# Minibinder substitutions against an Lrp/AsnC family regulator

The target was an Lrp/AsnC family leucine-responsive transcriptional regulator from Anaerosolibacter carboniphilus.

Target sequence: MDQIDKKIIELLKEDSRLNFKSIGEQIHMTGQAVGNRIRKLEDKRIIERYTIQLDTQKQGLISAYITLLMKSNDHYRVRQFVQEKSEIVDAVRISGEGCYILKVEVESHDDLNELCDQALEFANYRINIITERIK

Starting binder: HVDRPRLKREFKAAFESAGRRLGAEPLASETFGLLAIVMRANPDDTAEQIRQDFLALFDYFLRRARDAGKATDQQVRDLMAEAERLGERAVQ

Structure prediction before any mutation:
């Protein structure tokens, strides 16, 4: 990945709706050349996907981080749980013994309770409610 | 050595009182529900950590009430100051 690719990525990070021509005008390349570079970044999975960021509070959603402390070495179980639950919008394994952090978006505290009760079958947990997004 | 049931009762009353004063009872009730979940999920938290969770969630409630047109900026400041004093007394 060269400096041109880095410039293209930075522009897309600010506004992924920029078309190739607009990007090319900013970095002095044709839209076709920009498009070829972006396609390669996508093919290599350097650009994994495009998505949108919503204001979850305006959507009536509660956002939280859940830290899972696994009760056993059954890491397959947590991976299944993550894949099955659309409320889990991000999930990572972190350093420490059997630790995962989930980011969840739910419609109510009762929904949060239900999700946590299901996780209790294979993990203990801690919860932090996201009260403000800063970046 | 932390009286968690007493803290929970006192903080619930704070949400309920503010909810009634602002006409924002459903929002206050939902937000207290979140505090209750956090307290249950974090059973080893100290009284100070519980106080910080209360203040963060109370501020969250007040900002949402203001955004819904249920509170003025002044009411938010005044109720937050009341919550801070209550939180200090509750963990003394």
């Amino acid at each position: 990945m060269d400096q041109i690719d880095k410039k293209i990525i930075e522009l897309l990070k600010e506004d992924s709706r920029l078309n190739f021509k607009s990007i090319g005008e900013q970095i002095h390349m044709t839209g076709q050349a920009v498009g070829n570079r972006i396609r390669k970044l996508e093919d290599k999975r350097i650009i994994e996907r495009y998505t949108i960021q919503l204001d979850t509070q305006k959507q009536g959603l509660i956002s939280a981080y859940i830290t899972l402390l696994m009760k056993s070495n059954d890491h397959y179980r947590v991976r299944q749980f993550v894949q099955e639950k659309s409320e889990i919008v991000d999930a990572v394994r972190i350093s420490g013994e059997g630790c995962y952090i989930l980011k969840v978006e739910v419609e109510s505290h009762d929904d949060l309770n239900e999700l946590c009760d299901q996780a209790l079958e294979f993990a203990n947990y801690r919860i932090n409610i996201i009260t403000e997004r800063i970046k | 050595h932390v009286d968690r049931p007493r803290l929970k009762r006192e903080f619930k009353a704070a949400f309920e009182s503010a909810g009634r004063r602002l006409g924002a009872e459903p929002l206050a009730s939902e937000t207290f529900g979140l505090l209750a979940i956090v307290m249950r999920a974090n059973p080893d938290d100290t009284a100070e950590q519980i106080r910080q969770d209360f203040l963060a969630l109370f501020d969250y409630f007040l900002r949402r009430a203001r955004d819904a047109g249920k509170a003025t900026d002044q009411q938010v400041r005044d109720l937050m100051a009341e919550a801070e004093r209550l939180g200090e007394r509750a963990v003394q």

All structures and binding outcomes here are computed predictions, and none was measured experimentally.

## I37V + Y60F

The predicted interface of I37V + Y60F was better than that of the starting design. On binder helix 2, the shorter V37 kept isoleucine's contacts with target H109, L112 and N113. On helix 3, F60 stayed against target Q57 and T131 and added I62, plausibly helped by losing the polar hydroxyl. Neither substitution could be credited alone, and both were carried forward.

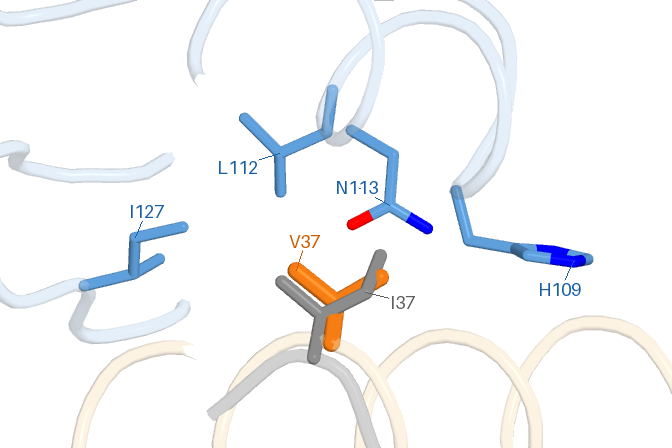
I37V near target H109, L112, N113 and I127, with the old side chain gray, the new one orange and target residues blue. Throughout, dashed lines are the polar contacts of just the one model drawn; the description keeps to bonds found in a majority of the models.

## R40K + A41G + D45A

The predicted outcome of R40K + A41G + D45A was no real change in binding. K40 preserved arginine's salt bridge to target D117 and hydrogen-bonded to N113. G41 gave up most of alanine's packing against target Y125 and I127, while A45 lost the salt bridge to R126. Those contacts seemed dispensable, at least in this combination. The mutant was not kept.

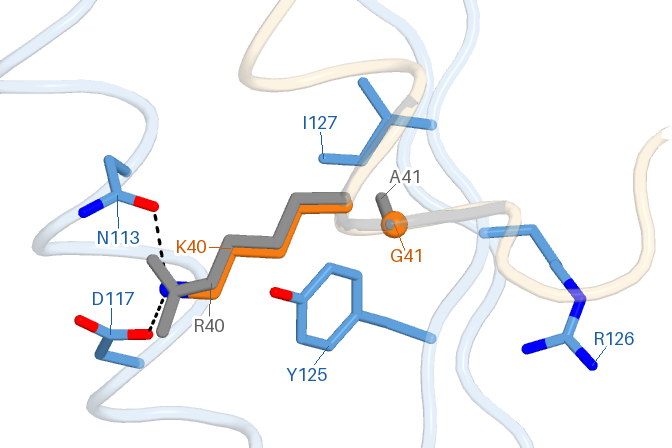
R40K and A41G near target N113, D117, Y125, R126 and I127.

## V37T + A56E + F60Y

On this prediction, V37T + A56E + F60Y left binding about the same. T37, similar to valine in shape but polar, lost target H109 and gained a hydrogen bond to N113. E56 hydrogen-bonded to target T131, while Y60 lost the ring's contacts with Q57 and I62. New polar bonds may have offset lost packing, and the best design so far stood.

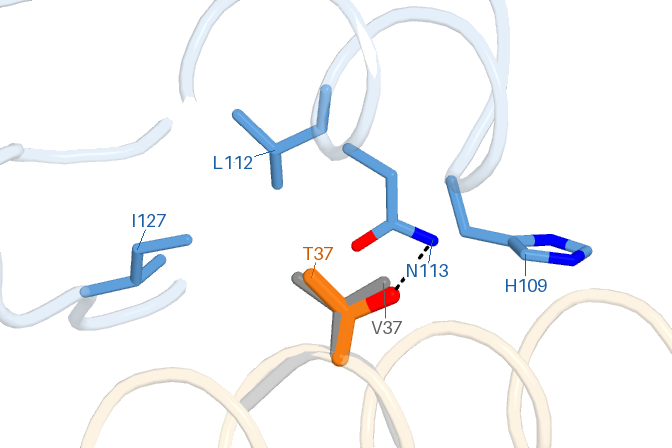
V37T near target H109, L112, N113 and I127.

## E30R + G33Q + L57Y

E30R + G33Q + L57Y likely made a far looser binder than the best design so far. Previously, binder E30 had hydrogen-bonded to target H109, G33 had grazed that histidine, and L57 had rested on target I129. The mutant could not be placed reliably on the target, so its contacts were unknown. Charge reversal or added bulk could have been responsible, and it was discarded.

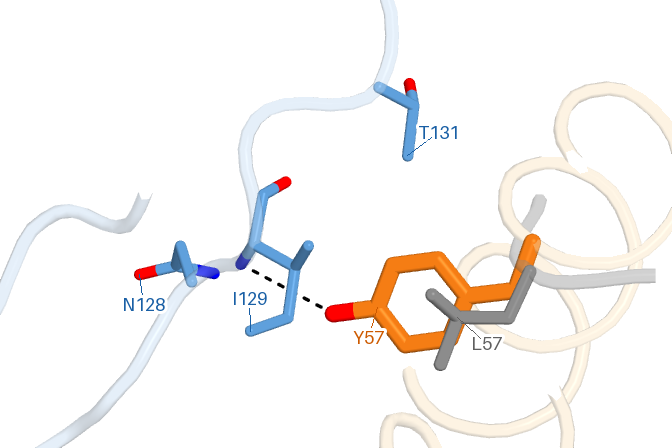
L57Y near target N128, I129 and T131.

## L34V

L34V weakened predicted binding and was dropped. Like leucine, valine at this helix 2 position touched target I62, H109 and I129, so no lost partner explained the result. The shorter, beta-branched side chain may have filled this largely hydrophobic patch less well, or suited the binder's helix less.

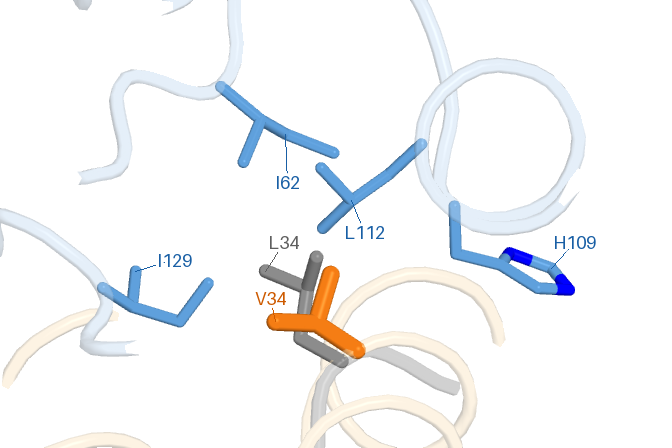
L34V near target I62, H109, L112 and I129.

## R40N + A41V + R63T

The modelled interface of R40N + A41V + R63T was far worse than that of the best design so far. N40 lost the salt bridge to target D117, and T63 lost arginine's hydrogen bond to the target's T131 backbone. V41 still met target Y125 and I127, but binder V37 came away from H109. Removing long, charged side chains from both helices plausibly contributed, as might crowding by V41. None was retained.

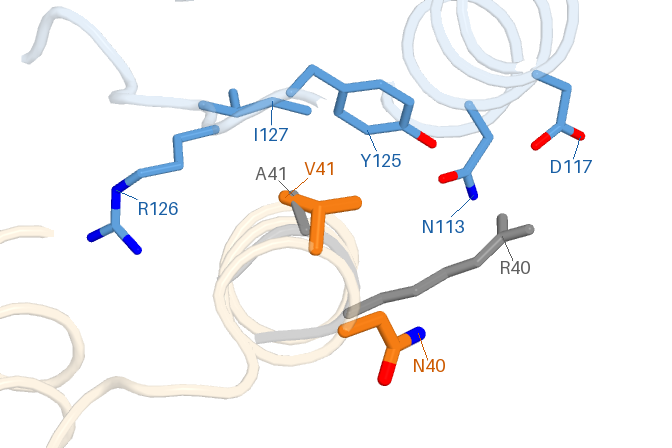
A41V and R40N near target N113, D117, Y125, R126 and I127.

## P43S

The outcome of P43S was a predicted gain in binding. Neither proline nor serine, in the loop after binder helix 2, made a lasting contact with the target, so the contacts did not explain it. A less constrained loop might have positioned neighboring binder N42 better. S43 was carried forward.

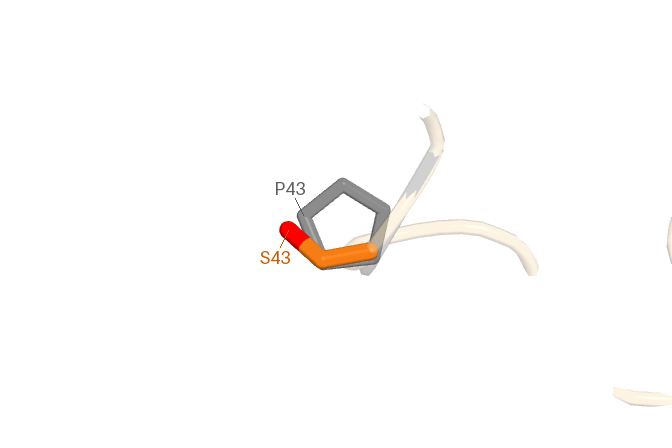
P43S, with no target residue close enough to be drawn.

## K8E + A41G + D73E

On this prediction, K8E + A41G + D73E made binding stronger. Binder positions 8 and 73, on helices 1 and 4, had no persistent target contacts before or after. G41 only brushed target Y125 and I127, where alanine had packed. The contacts offered no clear explanation, and A41G had also appeared in an earlier neutral mutant. All three substitutions joined the best design so far.

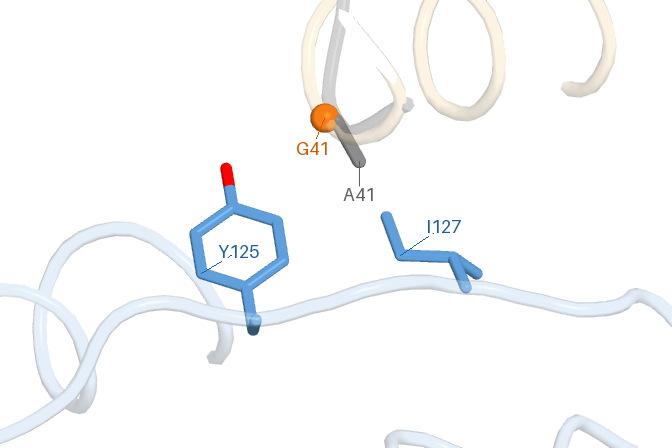
A41G near target Y125 and I127.

## V37F + R40A + D45H

V37F + R40A + D45H likely made a much looser binder and was rejected. F37 reached target C116 and I127 but left H109, and binder L34 lost target I129, suggesting that the ring displaced helix 2. A40 gave up the bonds to target N113 and D117. H45 lost the salt bridge to target R126, although binder D44 formed one instead.

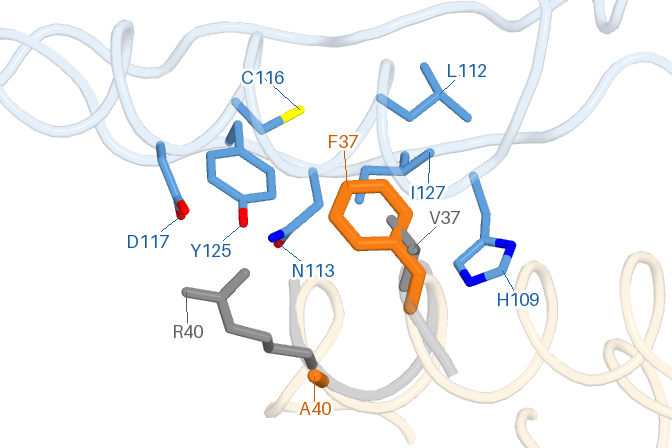
V37F and R40A near target H109, L112, N113, C116, D117, Y125 and I127.

## E30R + N42D

E30R + N42D greatly weakened modelled binding and was not kept. Glutamate had lain against target S108 and H109, hydrogen-bonding to the histidine's backbone and side chain, whereas R30 hardly reached H109. D42 gained a salt bridge to target R126 but lost the hydrogen bond to the I127 backbone, perhaps because aspartate lacks asparagine's amide donor. Binder V37 also lost target N113. The new charge pair apparently could not offset these losses.

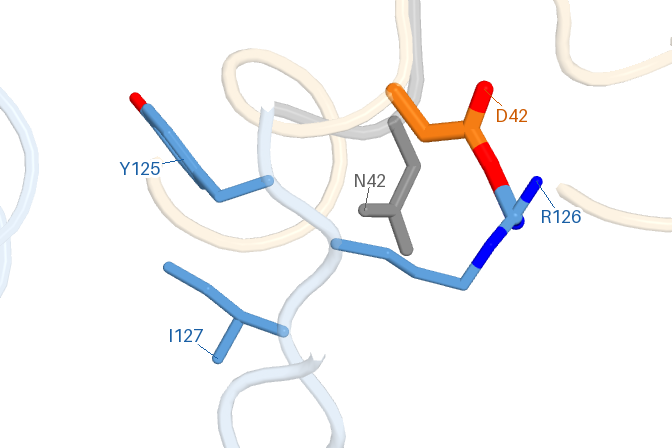
N42D near target Y125, R126 and I127.

## R40M + D45E + F60Y

The predicted interface of R40M + D45E + F60Y was worse than that of the best design so far, which stood. Long but uncharged, M40 lost the salt bridge to target D117 and only skimmed N113. E45 kept the salt bridge to target R126, and Y60 kept T131 but lost Q57. Since Y60 had appeared in a neutral mutant, the missing charge at 40 was a reasonable suspect, though it was not isolated.

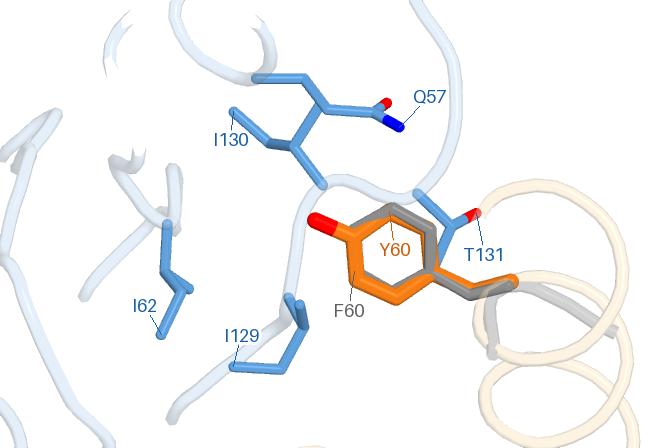
F60Y near target Q57, I62, I129, I130 and T131.

## G33N + F60T

The computed outcome of G33N + F60T was weaker binding. N33 pressed against target H109, which glycine had only grazed, while binder E30 lost its hydrogen bonds to H109 and its contact with S108. T60 scarcely reached target T131 and lost Q57. Crowding near the histidine, removal of the ring, or both could have been responsible. Neither substitution was kept.

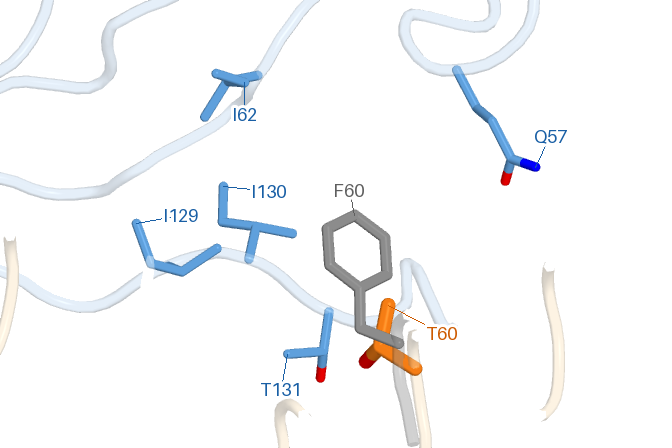
F60T near target Q57, I62, I129, I130 and T131.

## E30R + V37I + D45V

On this prediction, E30R + V37I + D45V made binding far weaker, and the mutant was discarded. R30 held only a backbone hydrogen bond with target H109. I37 met the same target residues as valine, and V45 lost the salt bridge to target R126. That bridge had seemed dispensable earlier, which pointed toward E30R, now present in three strongly disfavored mutants but never tested alone.

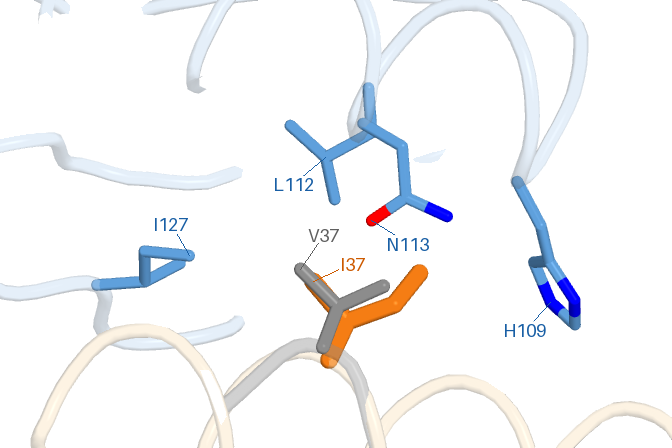
V37I near target H109, L112, N113 and I127.

## F60E

F60E likely made a far looser binder than the best design so far. Glutamate still touched target T131 and replaced the ring's packing against Q57 with a hydrogen bond. This site appeared to favor a broad aromatic surface over a flexible, charged side chain that is costly to strip of water. F60 stayed.

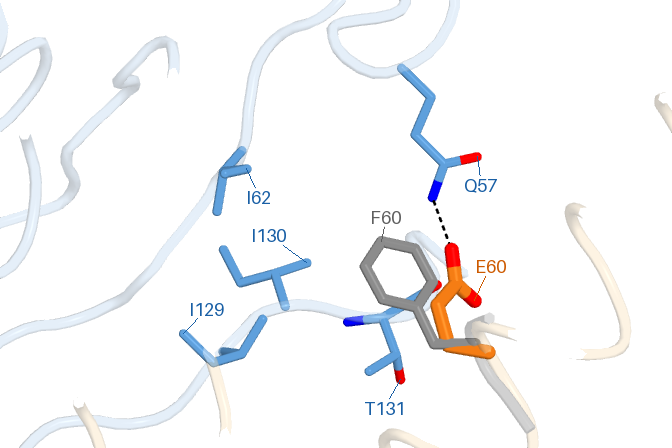
F60E near target Q57, I62, I129, I130 and T131.

## N42Y

N42Y sharply weakened predicted binding and was rejected. Asparagine in this binder loop had lain against target R126 and hydrogen-bonded to the backbone of I127. Tyrosine lost that bond and made only marginal contact with R126, although binder D44 gained a salt bridge there. Together with the D42 mutant, this suggested that the target's strand needed a compact amide to pair with its backbone.

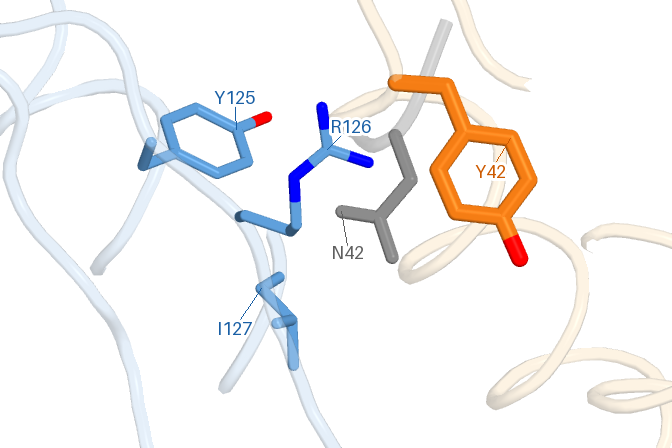
N42Y near target Y125, R126 and I127.

## G33N + F60T + R64Y

The modelled interface of G33N + F60T + R64Y was far worse than that of the best design so far. N33 again leaned on target H109, and T60 made little contact. Y64 rested on target Q57, which arginine had only brushed, but binder E30 lost target S108 and binder L34 lost I129. The drop exceeded that of G33N + F60T, so the added ring seemed to hurt rather than replace F60. The mutant was dropped.

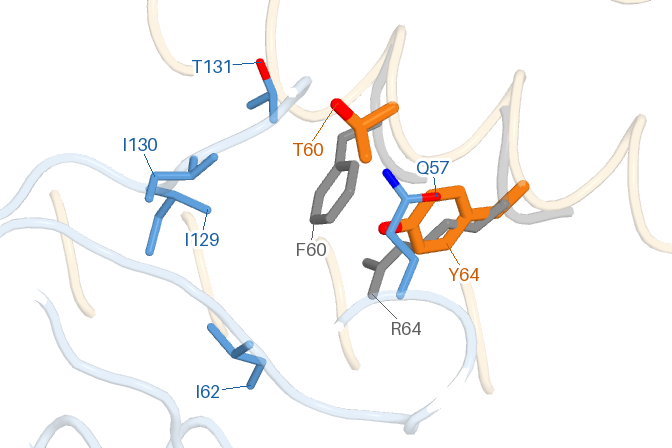
F60T and R64Y near target Q57, I62, I129, I130 and T131.

## E30D + R40E

The predicted outcome of E30D + R40E was weaker binding, and neither substitution was kept. D30 retained the negative charge but lost the hydrogen bonds to target H109, suggesting that glutamate's reach mattered. E40 lost the bonds to target N113 and D117 and put a like charge near that aspartate. Their separate effects could not be resolved.

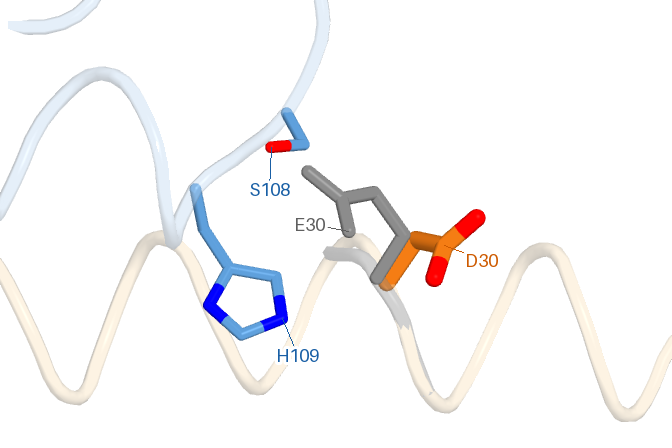
E30D near target S108 and H109.

## The final design

The best design overall carried K8E + I37V + A41G + P43S + Y60F + D73E. Its interface was confidently modelled, and its predicted binding was far better than that of the starting design.

Final binder: HVDRPRLEREFKAAFESAGRRLGAEPLASETFGLLAVVMRGNSDDTAEQIRQDFLALFDFFLRRARDAGKATEQQVRDLMAEAERLGERAVQ

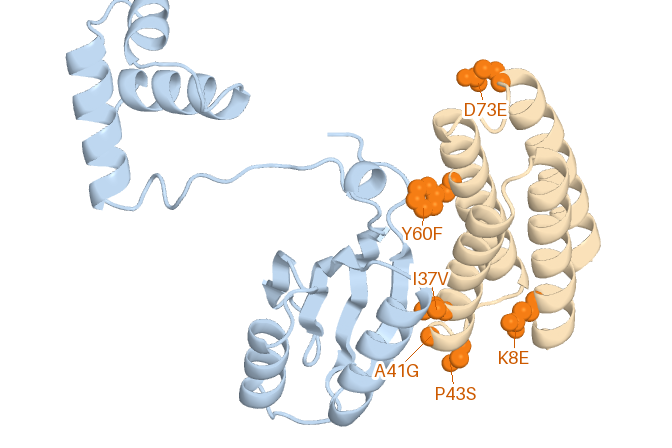
The whole final complex, with the target pale blue, the binder pale orange and side chains that differ from the start as orange spheres.

## What the predictions favored

Single substitutions gave the clearest guidance. The predictions favored binder L34 against target I62, H109 and I129, N42 bonded to the target's I127 backbone, and an aromatic residue at 60, preferably phenylalanine, against target Q57 and T131. They also preferred serine to proline at 43, which made no lasting contact.

Combined substitutions gave softer support to binder E30 at target S108 and H109, a compact valine at 37 against L112 and its neighbors, and arginine or lysine at 40 facing D117. Binder V38 and L57 covered target I129, and R63 bonded to the T131 backbone, but their individual value was not established. The salt bridge from binder D45 to target R126 seemed optional.

The predictions argued against shortening binder L34, replacing N42, or putting a small or charged residue at 60. More tentatively, they disfavored arginine or aspartate at 30, loss of positive charge at 40, and added bulk at 33, 37, 41 or 64.